Q: The target is an RNase H family protein from Lactobacillus delbrueckii.

Target sequence: MEMTAFLESLKKLEQLGLTQQTLLFVLNSQYVIKSVSDTKDGPAWMKSWKKRDWKTANGKPVANQELWQDIDRELDKFDSSKLKFAWLRSTVSDAGSDFVDSLLIKRMDE

Starting minibinder sequence: NNASAAKKRRIRIIEFNFGAAAPEEPEPEALPPAEAAALAEARQEEEKFLRKLRRMLLEMGKEIDQVIVLAGKFTRRQLRRIRQVAEDLN

Folding the sequences together gives this model.
Amino acid sequence: MEMTAFLESLKKLEQLGLTQQTLLFVLNSQYVIKSVSDTKDGPAWMKSWKKRDWKTANGKPVANQELWQDIDRELDKFDSSKLKFAWLRSTVSDAGSDFVDSLLIKRMDE
Amino acid sequence: NNASAAKKRRIRIIEFNFGAAAPEEPEPEALPPAEAAALAEARQEEEKFLRKLRRMLLEMGKEIDQVIVLAGKFTRRQLRRIRQVAEDLN
């Protein structure tokens, strides 16, 4: 799930001590990107959700409110001015290998 | 003295890849016309993304440590192409 993947990446980046780094996230979900970052289509949706106590303009609770609140809490640990986002469509078919516990860290400047 | 050392862009990639590595697609000429057209369109979108990625990394500045975080499902081709962009800029 794209929201969970993003949340787990934030938690791991904190564990790695990278909260103050310039980070460019490549995500599969435009919904997540528009929720957490300003785009040419407008300010991050989460800014409005927080202002409205996690309600939509119609007064209904934002879908996945608890998960978004977790993401917001983790994002508070980062320097938002250093976070950038890019969307890349997933072309991986849905298969039984959707969860991988391993992380690959690669330094490009050795 | 650090002033004499050449500073270079350091782009690291951290992968949270939740997809199985898929085989690379064949070349379009080996596919029926409809499948070849769909693959060509996907590769055009890929090239557009890679140009955007390169632009974003350059705009984020030189001599700044940068980390690309891949969080999602990506093919071996996508990962290879993204790594190539980073290598070209390092």

A: All structures and outcomes here are computed predictions, with no experimental measurement behind them.

Q: Is E46T+Q66V in the binder predicted to improve complementarity with the target?

A: Yes, predicted binding improves, and this variant becomes the running best. On the binder's second strand, Q66 only grazes target T22, whereas V66 forms backbone hydrogen bonds with target T22 and L24 and rests against L23. Valine favors strands, which may help this pairing. In the first helix, binder T46 gains faint contact with target L88 and T91. The pose also shifts, so neither replacement can take sole credit.

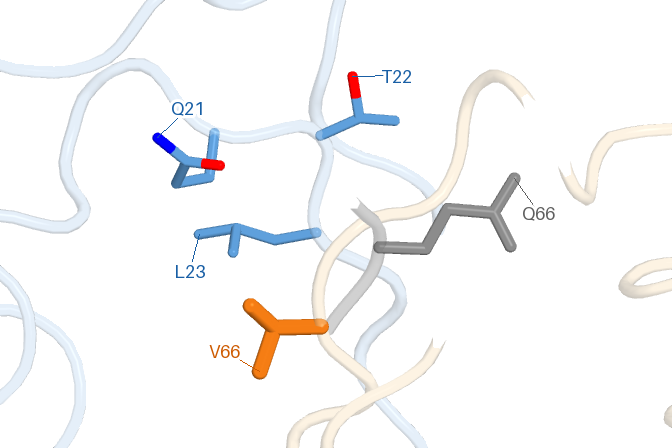
Q66V beside target Q21, T22 and L23, with the old side chain gray, the new one orange and target residues blue. The close-ups each come from a single predicted structure, whose polar contacts are dashed; some don't hold up in repeat predictions, and the text doesn't count them.

Q: Is R12H+E63K expected to improve binding?

A: No, it's roughly neutral in the predictions, and the running best stays. Binder H12 gives up a marginal contact with target L18, and K63, in a loop, loses a backbone hydrogen bond to target T22. Neither interaction appears essential.

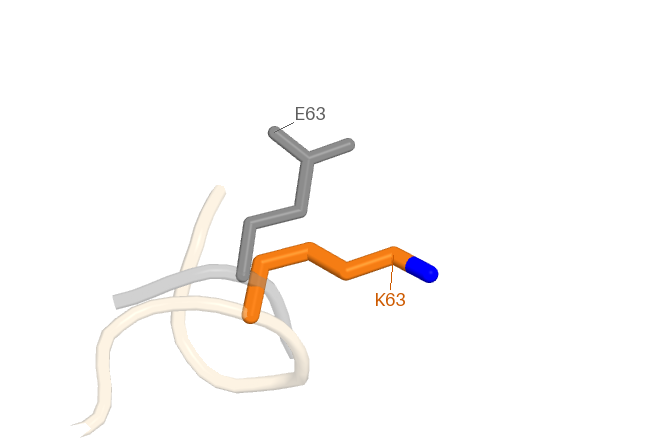
E63K on the binder, with no target residue near enough to be drawn.

Q: Is the R43P+I82E variant an improvement over the running best?

A: No, it's a large step backward in predicted binding. Binder I82, in the second helix, lightly touches target V26 and L88, while the charged E82 makes no lasting contact. Binder position 43 has no steady partner either way, but proline may disrupt the first helix. The pose moves, and binder E25 loses its hydrogen bond to target T91.

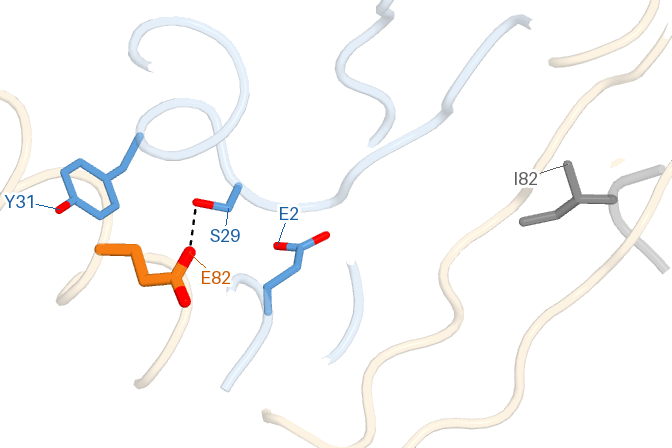
I82E with target E2, S29 and Y31, the old binder overlaid on the new pose.

Q: Does F16L+E45L improve the fit at the interface?

A: No, modelled binding is about unchanged. On the binder's first strand, L16 keeps the contacts of F16 with target S9 and K12 but no longer reaches L13. Binder L45 sits more firmly against target R89 than E45 does. The pose shifts too, and the gains and losses may cancel.

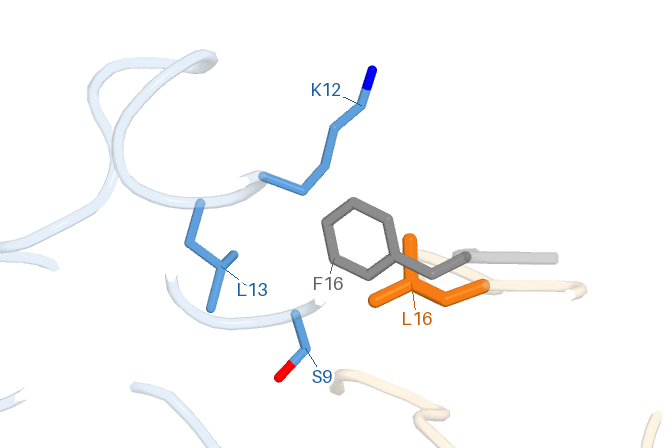
F16L beside target S9, K12 and L13.

Q: Does K73E+Q78F improve binding to the target?

A: No, it makes predicted binding far worse. Binder Q78, in the second helix, hydrogen-bonds to the backbone of target R89. F78 lies against target L88 and T91, but its ring cannot supply that bond. In the preceding loop, binder E73 adds hydrogen bonds yet brings a negative charge close to target E2. Repulsion, the lost bond or both could be responsible.

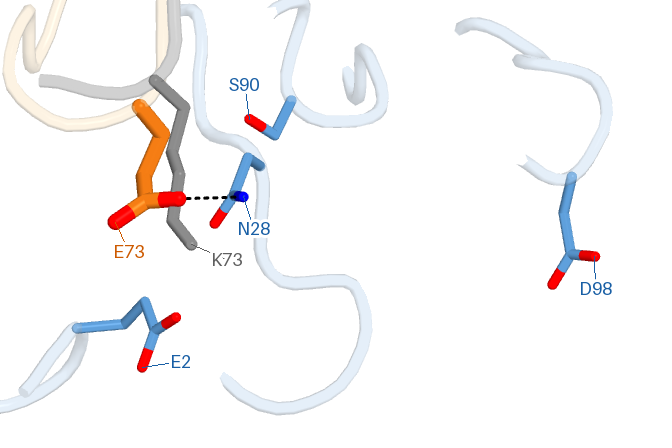
K73E among target E2, N28, S90 and D98.

Q: Is A42V+E45D an improvement over the running best?

A: No, its computed binding is on par. In the binder's first helix, V42 keeps the contact of A42 with target T91 and adds R89. Binder D45 forms a salt bridge with that arginine, which E45 only brushes. These added contacts bring no clear benefit, and neither replacement is kept.

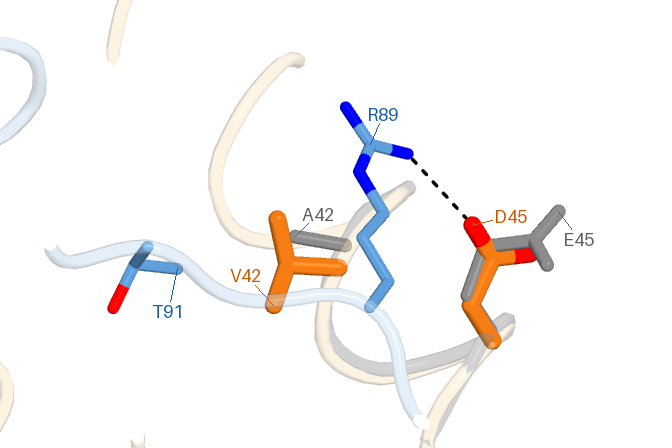
A42V+E45D with target R89 and T91, the old binder overlaid on the new pose.

Q: Does F16Q+F49R improve complementarity with the target?

A: No, predicted binding worsens. From the first helix, binder F49 covers target V26, A86, W87 and L88, while R49 retains only the last two. A charged side chain probably suits this hydrophobic patch poorly. Binder Q16 also loses target K12 and L13, keeping just S9, so either replacement may contribute.

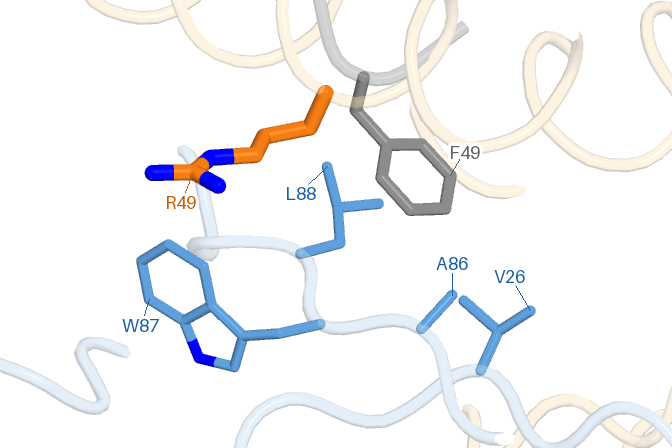
F49R beside target V26, A86, W87 and L88.

Q: Does I68F+F74V improve binding?

A: No, it makes modelled binding worse. Binder I68 contacts target L13 and F25 and pairs with the backbone of L24 and V26, whereas F68 merely leans on target V26. Binder V66 loses its strand pairing as well. In the binder's loop, F74 spans target V26, L27, N28 and L88, but the smaller V74 reaches only the last of these.

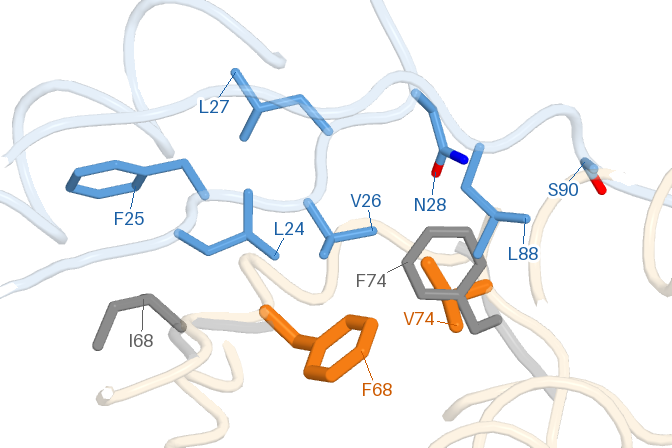
I68F+F74V with target L24 through N28, L88 and S90.

Q: Is the D65N+L70I variant an improvement over the running best?

A: Yes, it's a predicted improvement and becomes the running best, carrying E46T+Q66V along. On the second strand, binder N65 makes a backbone hydrogen bond to target Q21, replacing the bonds of D65 to target T22. Binder I70 rests on target V26, whereas L70 bonds to that residue's backbone and touches target A5, F6 and L27. The pose shifts, and binder L53 regains contact with target L24. The strand may sit better overall, though the contacts alone don't explain the gain.

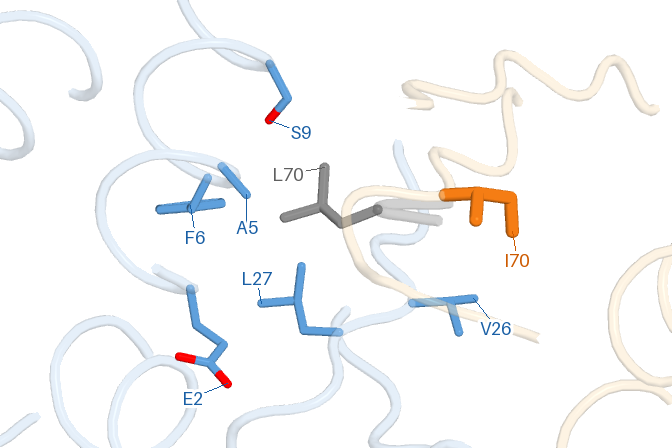
L70I with target A5, F6, V26 and L27 among the residues drawn.

Q: Does T75K+Q78I make the interface more complementary?

A: No, predicted binding worsens sharply. Binder Q78 now hydrogen-bonds to target R89 and T91, and I78 exchanges those bonds for nonpolar contact with target L88. Binder K75 forms a salt bridge with target D101 in place of the contact between T75 and target V92. The pose moves, and the new charge pair apparently cannot offset the losses.

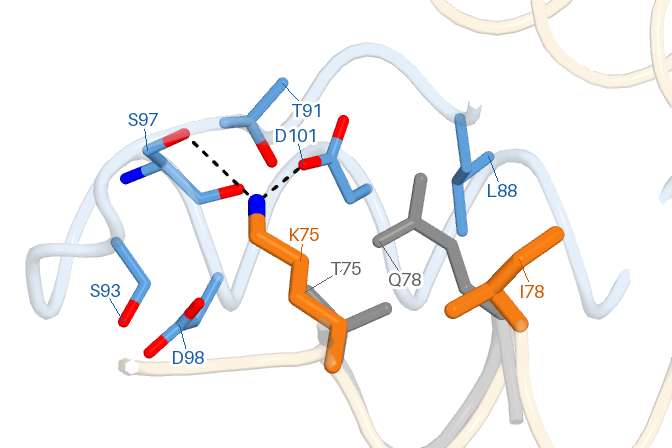
T75K+Q78I with target L88, T91 and D101, the old binder overlaid on the new pose.

Q: Does L57Y+F74W improve binding to the target?

A: No, it makes computed binding far worse. Binder W74 keeps the partners of F74, adds target S90 and bonds to the backbone of target L88. Binder Y57, in the first helix, loses only a faint contact with target L24. These local changes don't explain the drop. The bulkier rings may force the accompanying pose shift, which costs the binder's second strand contacts with target Q21 and T22.

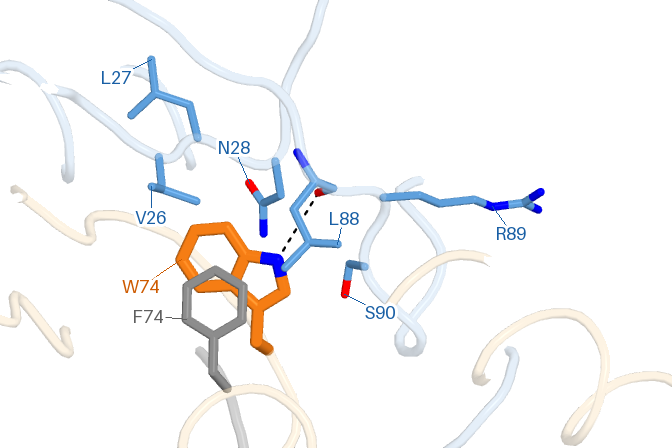
F74W among target V26, L27, N28, L88, R89 and S90.

Q: Is I64V+F74Y an improvement over the running best?

A: No, it's predicted to be on par. Binder V64 touches target T22 just as I64 does. Binder Y74 keeps an aromatic ring against target V26, N28 and L88, and adds hydrogen bonds to the backbone of target L27, N28 and L88. Burying a hydroxyl costs interactions with water, which may cancel the benefit.

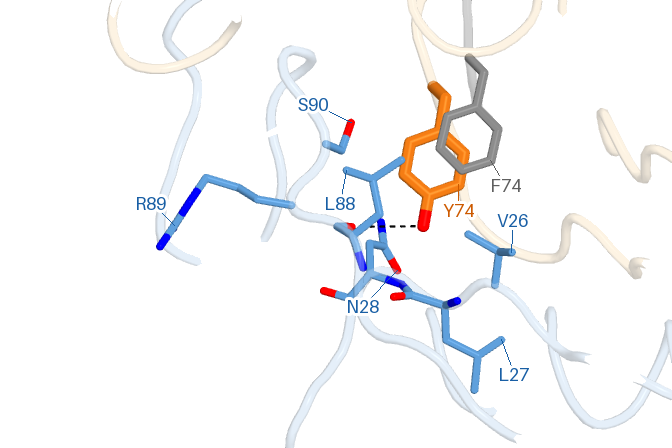
F74Y among target V26, L27, N28, L88, R89 and S90.

Q: Does I68L+A71V improve complementarity at the interface?

A: No, expected binding is essentially unchanged. Binder V71 preserves the backbone hydrogen bond from A71 to target V26 while adding contact with target A5, S9 and L27. Binder L68 settles against target L24, which I68 only skims in the running best. Binder F74 loses target V26, however. These modest hydrophobic replacements seem tolerated, but are not carried forward.

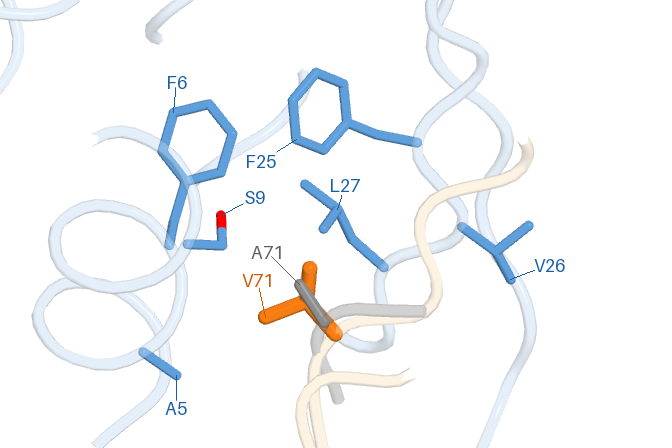
A71V beside target A5, S9, V26 and L27.

Q: Does F49Y+Q78Y improve binding?

A: No, it makes predicted binding much worse. Binder Y49 keeps target W87 and L88 and gains R89, but leaves V26 and A86. Binder Y78 still bonds to the backbone of target R89, yet lacks the bonds that Q78 makes to target T91. The pose shifts, and poorer coverage of the hydrophobic patch and the missing bonds are both plausible causes.

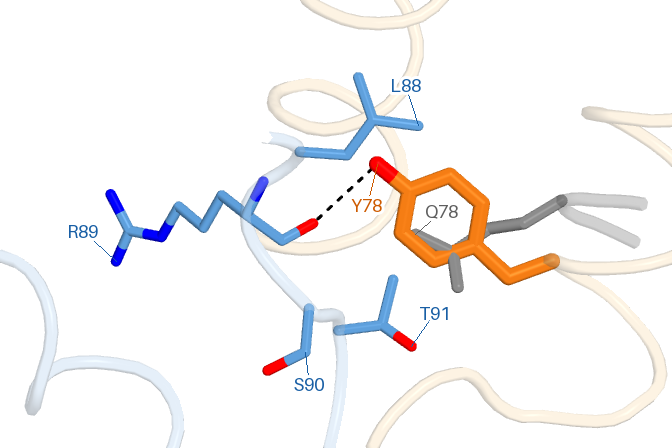
Q78Y beside target L88, R89, S90 and T91.

Q: Is the L39R+I68Y variant an improvement over the running best?

A: No, it's a major step backward in the predictions. Binder position 39, in the first helix, only grazes target T91 with either side chain. Binder Y68 presses on target V26, but the pose changes, and binder M56, N65 and V66 lose interactions with target L24, Q21 and T22, respectively. As with I68F, a ring here may disturb how the strand sits.

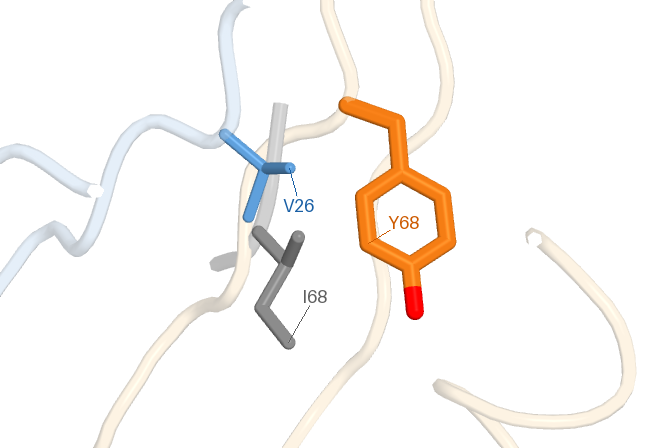
I68Y with target V26, the old binder overlaid on the new pose.

Q: Does F16H+A71R improve the fit with the target?

A: No, modelled binding worsens. Binder R71 touches target A5 but loses the backbone hydrogen bond to target V26 that both alanine and valine keep, perhaps because the long, charged side chain fits poorly. Binder H16 stays on target S9 while trading target K12 for E8. The two effects cannot be separated.

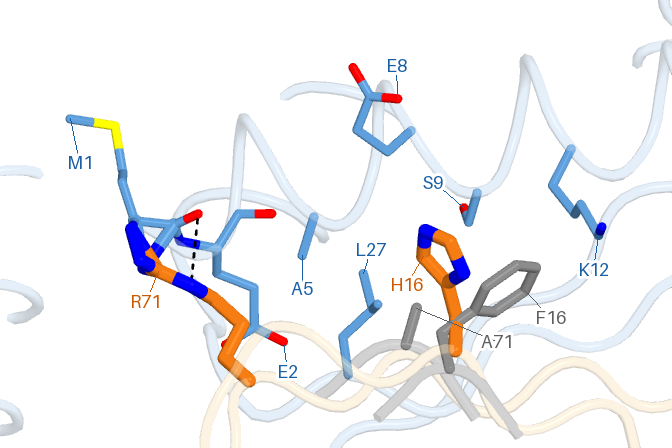
F16H+A71R with target A5, E8, S9 and K12 among the residues drawn.

Q: Which design is best overall?

A: The one carrying E46T+D65N+Q66V+L70I. It is predicted to bind better than the starting design, and its interface is modelled with confidence.

Final sequence: NNASAAKKRRIRIIEFNFGAAAPEEPEPEALPPAEAAALAEARQETEKFLRKLRRMLLEMGKEINVVIVIAGKFTRRQLRRIRQVAEDLN

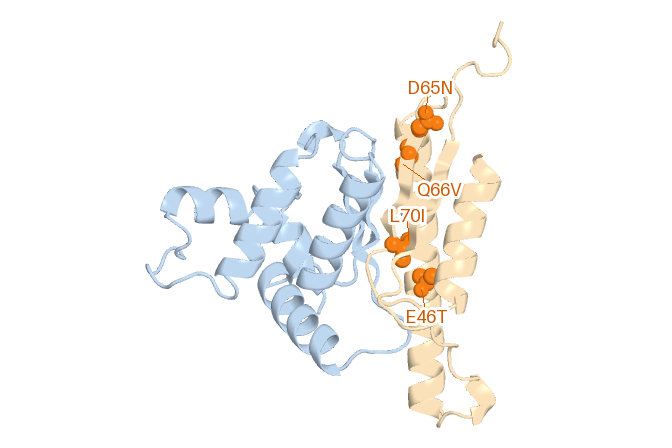
The whole final complex, with the target pale blue, the binder pale orange and side chains that differ from the start as orange spheres.

Q: What does this target want from a binder?

A: The predictions favor a strand laid along the target's own, with binder V67, V69 and A71 making backbone hydrogen bonds across target T22, L24 and V26. Both improving variants put a beta-branched hydrophobic residue on that binder strand, V66 or I70. Replacements come in pairs, though, so preferences at single positions remain inferences.

Around the strand, they favor hydrophobic cover: binder F49 over target V26 and A86 through L88, binder L53 and M56 on target L24, and phenylalanine or tyrosine at binder position 74. Binder position 16 accepts phenylalanine or leucine against the target's helix. The target loop from R89 to T91 seems to prefer a polar partner, as every variant that removes binder Q78 fares far worse.

The predictions argue against aromatic rings at binder position 68, valine or tryptophan at 74, arginine at 49 or 71, tyrosine at 49, polar residues at 16 and proline within the first helix. They favor preserving the strand pairing and hydrophobic cover over adding salt bridges, since neither variant that introduces one improves predicted binding.